Biochemist: The target is a DUF5082 domain-containing protein from Shouchella, possibly just one domain of it.

Its sequence is MSDLQSVIQSMREVQQRLDNSSKTIFGLAKAKAESEKAYKIALRQEILTLKAAGHPATLILELAKGNEKIASLRLDRDIARETYKAGLDAMNNLRTEASLLQSILRWQNDMGS

The starting minibinder is SAIEEFIQEFSILFEQLTSLMRRLINRLKKNTANELTSGGKSSKAKKPRAKRRKRLRRLLKRFRRLKRKLRRQIKKLLRKLKRKEKKEE

This is the structural model for those sequences.
Amino acid sequence: MSDLQSVIQSMREVQQRLDNSSKTIFGLAKAKAESEKAYKIALRQEILTLKAAGHPATLILELAKGNEKIASLRLDRDIARETYKAGLDAMNNLRTEASLLQSILRWQNDMGS
Amino acid sequence: SAIEEFIQEFSILFEQLTSLMRRLINRLKKNTANELTSGGKSSKAKKPRAKRRKRLRRLLKRFRRLKRKLRRQIKKLLRKLKRKEKKEE
């Protein structure tokens, strides 16, 4: 197999792997959705608890967000959100690099230009 | 974890693409060097050859920028993984 044909085959393999990369992005999206759900459920329960204890309505949200468990779940949600966004950006940039490599490969195959 | 799976897959793809980029660049440099040693069989080839070298330089610059950007993104994802691991301890 020629060196150029070896590179072409390696590029094809990378492109197939890139096409399959949606599994890991879907995993990040699922983690984001799950962490958001867990935070919202726990936050609602803490709000109801504070309301039943007679805390002023104007303070309930700030008090709930200050709860250690709620703050921890909020951090989880924020990390998962940023991770998902960072993962999408990273994969799109990786696809851009793959496209550039493909252009260079096409240029090498173009004997007449 | 989902982030660990993503980082592993991304790192593999990044290394594969970086290796491919290196192989292509080396091939382009070899082809340019071979044209120099061919003894200038055609003076008309000098203009397309200079244009080809400029194009290669521009492509290398783009790759270096993208490579740095991708490395920053890997570091960002690793920081988020460390933050999650610390919380789970």
């Amino acid at each position: 197999m020629s060196d150029l044909q070896s590179v072409i085959q390696s590029m094809r393999e990378v492109q197939q792997r890139l096409d399959n990369s949606s599994k890991t992005i879907f995993g990040l999206a699922k983690a984001k959705a799950e962490s958001e759900k867990a935070y919202k459920i726990a936050l609602r329960q803490e709000i109801l608890t504070l309301k039943a204890a007679g805390h002023p309505a104007t303070l309930i949200l700030e008090l709930a967000k200050g709860n250690e468990k709620i703050a921890s779940l909020r951090l989880d949600r924020d990390i998962a959100r940023e991770t998902y966004k960072a993962g999408l950006d990273a994969m799109n940039n990786l696809r851009t690099e793959a496209s550039l490599l493909q252009s260079i490969l096409r240029w090498q195959n173009d004997m007449g230009s | 974890s989902a982030i660990e799976e993503f980082i592993q897959e991304f790192s593999i793809l990044f290394e594969q693409l970086t290796s491919l980029m290196r192989r292509l660049i080396n091939r382009l440099k070899k082809n340019t060097a071979n044209e120099l040693t061919s003894g200038g069989k055609s003076s008309k080839a000098k203009k397309p050859r200079a244009k080809r070298r400029k194009r290669l330089r521009r492509l290398l610059k783009r790759f270096r920028r993208l490579k740095r950007k991708l490395r920053r993104q890997i570091k960002k994802l690793l920081r988020k993984l460390k933050r999650k691991e610390k919380k789970e301890e």

Where does it sit?

Structural biologist: Its two helices lie along a helical surface of the target, where hydrophobic residues such as L18, M91, L94 and I104 are flanked by polar ones. These structures are modelled, and every binding effect is a prediction drawn from them. Each mutant is compared with the incumbent, the best design so far.

Biochemist: In the binder's first helix, L24 contacts the target's I104, L105 and Q108. Is L24V likely to hurt the interaction?

Structural biologist: No, it probably stays the same, so we keep leucine. Valine touches L101 and L105, apparently enough to preserve the hydrophobic contact.

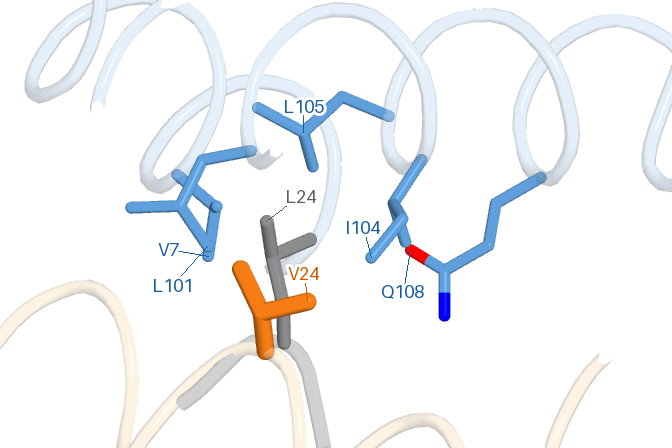
L24V near target L101, I104 and L105, with the old side chain gray, the new one orange and target residues blue. The close-ups each come from a single predicted structure, whose polar contacts are dashed; the text goes by what most predictions agree on, which may be fewer bonds.

Biochemist: L70, in the second helix, rests against target N93, L94 and E97. Would L70A give a stronger or weaker binder?

Structural biologist: Stronger, by prediction, and it becomes the incumbent. Alanine only grazes N93, while binder F14 gains contact with target L94. Leucine may have crowded this partly polar spot.

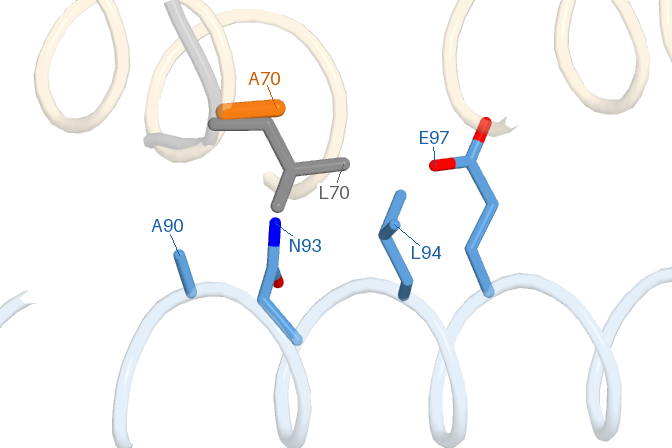
L70A with target N93, L94 and E97.

Biochemist: Binder L17 meets target V14, L94, A98 and L101. Does L17Q make it less sticky?

Structural biologist: No, it is modelled as equally sticky, and leucine stays. Glutamine retains V14 and L101 and hydrogen-bonds to L94's backbone, perhaps offsetting its polarity.

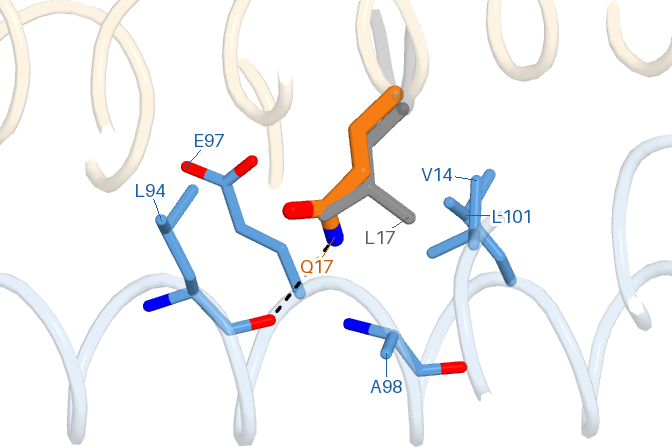
L17Q with target V14, L94, A98 and L101.

Biochemist: R55, in the second helix, leans on target W107. Should R55I hurt?

Structural biologist: No, it should help, and we carry it forward. Isoleucine touches both I104 and W107, a pair that plausibly suits a branched hydrocarbon better than a charged chain.

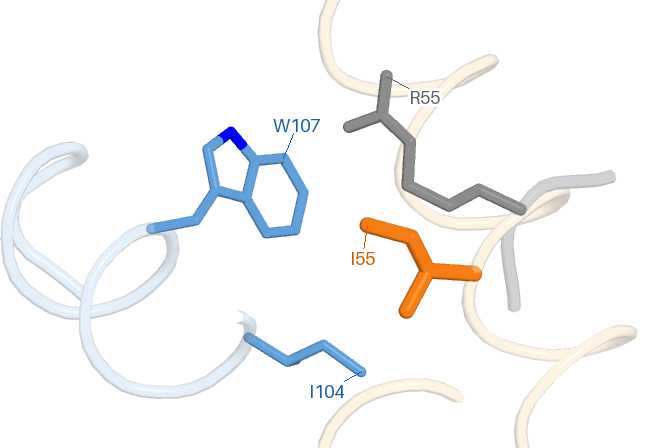
R55I near target I104 and W107, with the old binder laid onto the new pose.

Biochemist: Binder L24 now contacts target L101, I104 and L105, N31 brushes Q108, and K80 meets E82 and T83. Stronger or weaker with L24F, N31S and K80R together?

Structural biologist: Much weaker, in the prediction, so none is kept. Phenylalanine adds Q108, serine has no lasting partner, and arginine keeps lysine's neighbours. The ring may be too bulky, but no single mutation can be blamed.

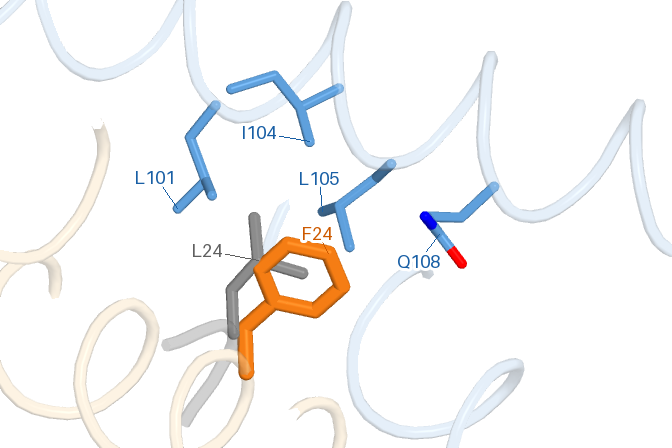
L24F with target L101, I104, L105 and Q108.

Biochemist: A2, at the binder's tip, touches target G27. Is the A2K mutant less sticky?

Structural biologist: No, predicted binding is comparable, and alanine stays. Lysine also touches G27, and its charge presumably points into solvent.

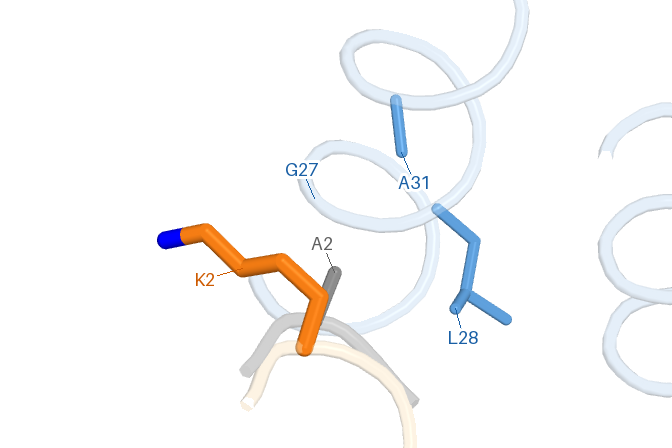
A2K with target G27, L28 and A31.

Biochemist: Nearby, binder E5 skims target T24. Is E5Q likely to do harm?

Structural biologist: No, it probably changes little, so the incumbent stands. Glutamine finds no consistent partner, suggesting this position is peripheral.

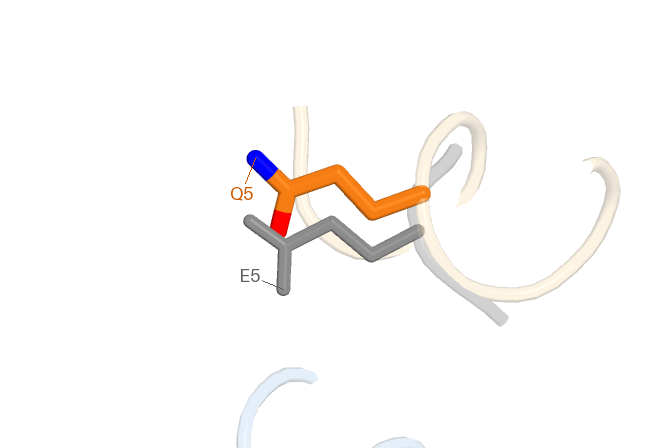
E5Q, with no target residue close enough to be drawn.

Biochemist: L13, in the first helix, nestles against target R17, L18 and M91. How would you call L13E?

Structural biologist: Far weaker, as computed, and it is dropped. Glutamate keeps only R17, and binder E9 loses its salt bridge to that arginine. Placing a charge beside L18 and M91 is probably costly.

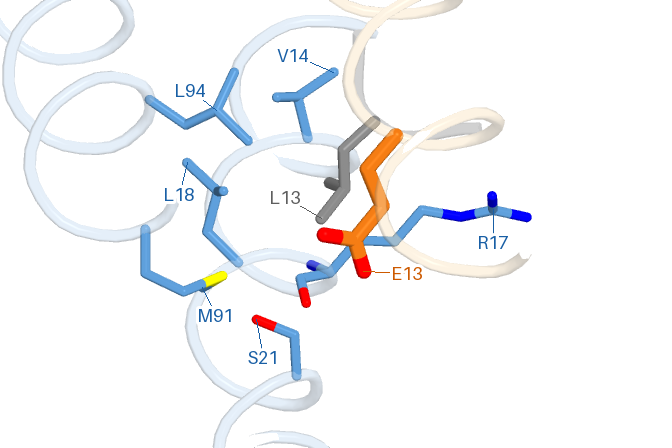
L13E with target R17, L18, M91 and L94.

Biochemist: R52, in the second helix, lies against target W107. Does R52W reduce stickiness?

Structural biologist: Yes, the model makes it less sticky, so arginine stays. Tryptophan touches W107 and Q108, but binder L24 loses target L105. The large ring might disturb neighbouring packing.

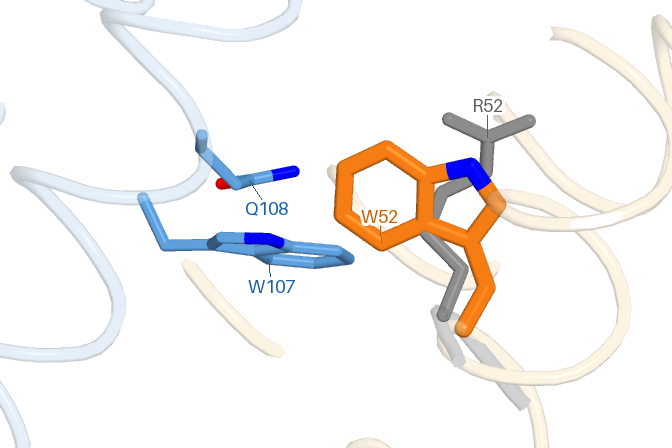
R52W with target W107 and Q108.

Biochemist: Binder K51 touches target W107. R62 contacts L100 and salt-bridges E97, while K87 hydrogen-bonds to S72 and salt-bridges D76. Would K51R, R62E and K87R together hurt?

Structural biologist: Yes, they likely do, and the set is discarded. R51 loses W107, E62 retains only L100, and R87 preserves the links to S72 and D76. Repulsion between E62 and target E97 is plausible, though that mutation isn't isolated.

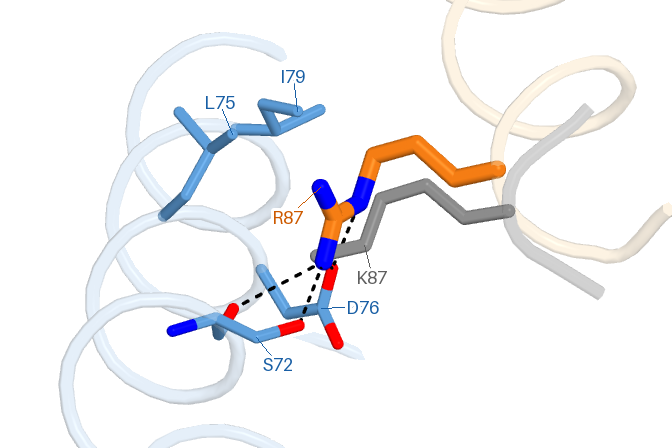
K87R with target S72, L75, D76 and I79.

Biochemist: R23, in the first helix, hydrogen-bonds to target S6 and S10 and touches V7. Stronger or weaker with R23A?

Structural biologist: Neither, by prediction, and arginine remains. Alanine merely grazes V7, so those hydrogen bonds seem dispensable, perhaps because water can replace them.

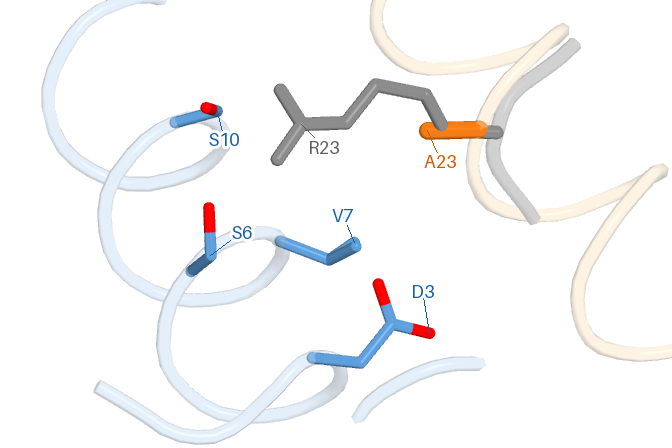
R23A with target S6, V7 and S10.

Biochemist: Back to binder L13, against target R17, L18 and M91. Is L13K less sticky?

Structural biologist: Yes, it is predicted to be far less so, and leucine stays. The model cannot place this mutant reliably, leaving no contacts to interpret. With the glutamate result, it suggests that either charge is unwelcome here.

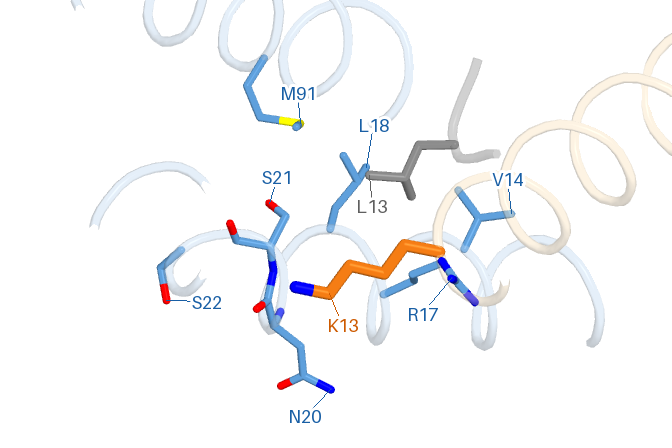
L13K laid onto the earlier design's pose, near target R17, L18 and M91.

Biochemist: Binder F6 sits among target T24, I25, L28, G87 and M91. L24 meets L101, I104 and L105, and L59 meets I104. Are F6Y, L24F and L59Y together likely to hurt?

Structural biologist: Yes, the expected loss is large, and we keep none. No trustworthy arrangement emerges. Extra bulk or a buried hydroxyl could be responsible. Both mutants containing L24F fare badly, but it never appears alone.

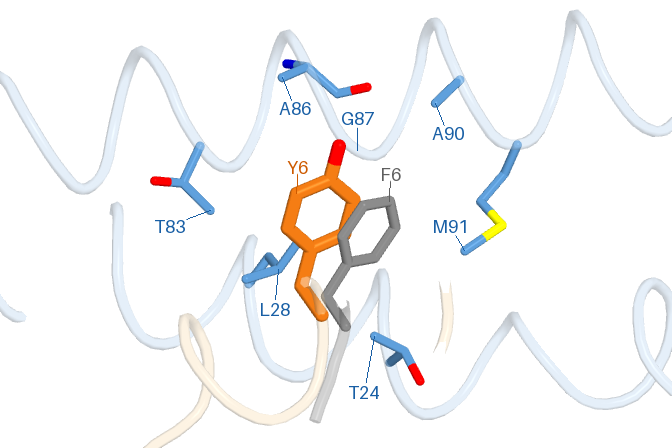
F6Y with target T24, L28, G87 and M91.

Biochemist: Binder N31 brushes target Q108, K80 contacts E82 and T83, and R83 skims I79. Stronger or weaker with N31K, K80L and R83V?

Structural biologist: Stronger, as modelled, making this the incumbent. K31 hydrogen-bonds to the backbone of target S113, L80 keeps E82 and T83, and V83 settles against I79. Both the new hydrogen bond and the hydrophobic packing may help, but their shares can't be separated.

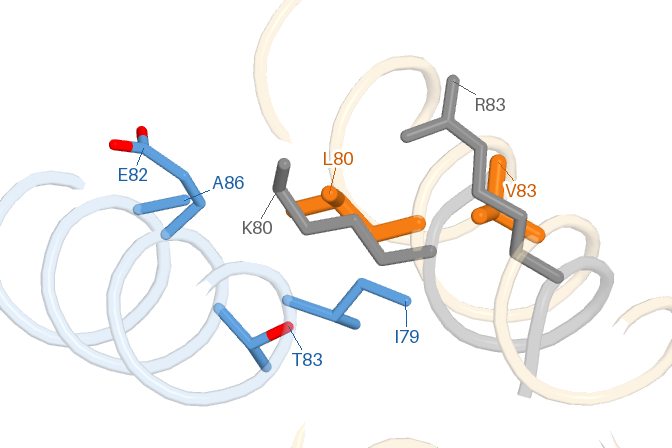
K80L and R83V with target I79, E82 and T83.

Biochemist: I3, in the first helix, touches target T83. Does I3L lessen stickiness?

Structural biologist: No, it should be equally sticky, so isoleucine stays. Leucine keeps T83 and adds L28, yet that extra contact brings no evident benefit.

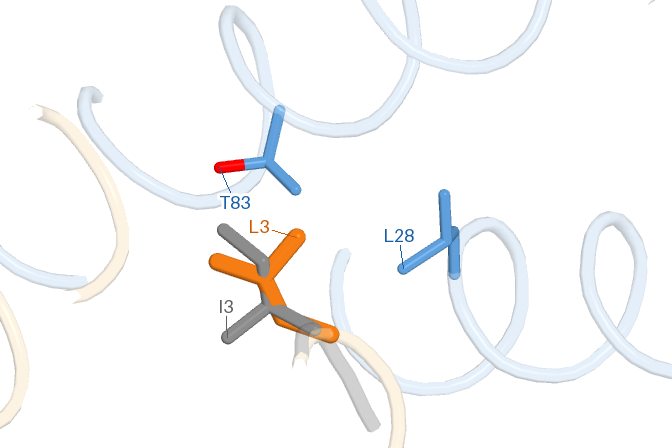
I3L with target L28 and T83.

Biochemist: Binder N26 and L36 have no regular partners, while L59 rests on target I104. Would N26R, L36E and L59I hurt?

Structural biologist: No, binding probably stays the same, and the incumbent holds. R26 and E36 remain unengaged, and I59 keeps I104, as one might expect from a similar side chain.

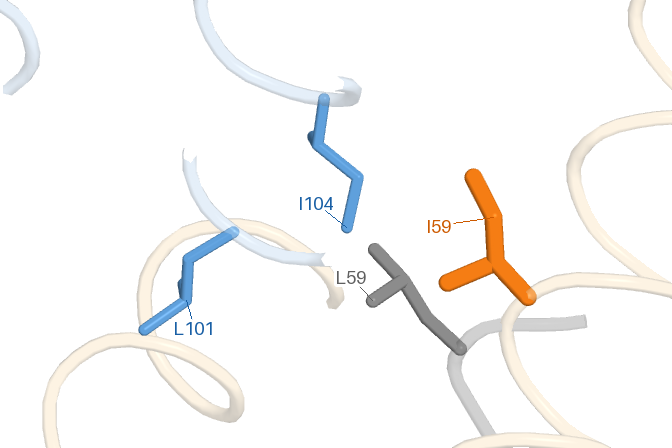
L59I with target L101 and I104.

Biochemist: Which design comes out best overall?

Structural biologist: The one carrying L70A, R55I, N31K, K80L and R83V. It is predicted to bind far better than the start, with a confidently modelled interface.

Its sequence is SAIEEFIQEFSILFEQLTSLMRRLINRLKKKTANELTSGGKSSKAKKPRAKRRKILRRLLKRFRRLKRKARRQIKKLLRLLKVKEKKEE

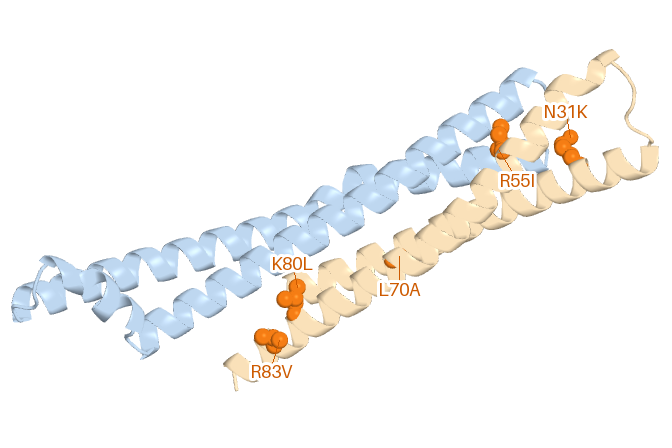
The final complex, with the target pale blue, the binder pale orange and side chains that differ from the start as orange spheres.

Biochemist: So what does this target want from a binder?

Structural biologist: The predictions favor a hydrophobic stripe along the first helix: F6, F10, L13, L17, L20 and L24. Leucine at 13, against target L18 and M91, has the clearest support, whereas 17 tolerates glutamine and 24 tolerates valine. On the second helix, they favor small alanine at 70 and isoleucine at 55, facing target I104 and W107. K31, L80 and V83 are supported as a group.

The modelled interface also pairs binder E9, R27, R62 and K87 with target R17, D3, E97 and D76, respectively, though none is tested alone. Binder positions 2, 5 and 23 look permissive. The predictions argue against either charge at 13 and tryptophan at 52. More tentatively, since the evidence comes from combined mutations, they discourage an acid at 62 and bulkier aromatics at 6, 24 and 59.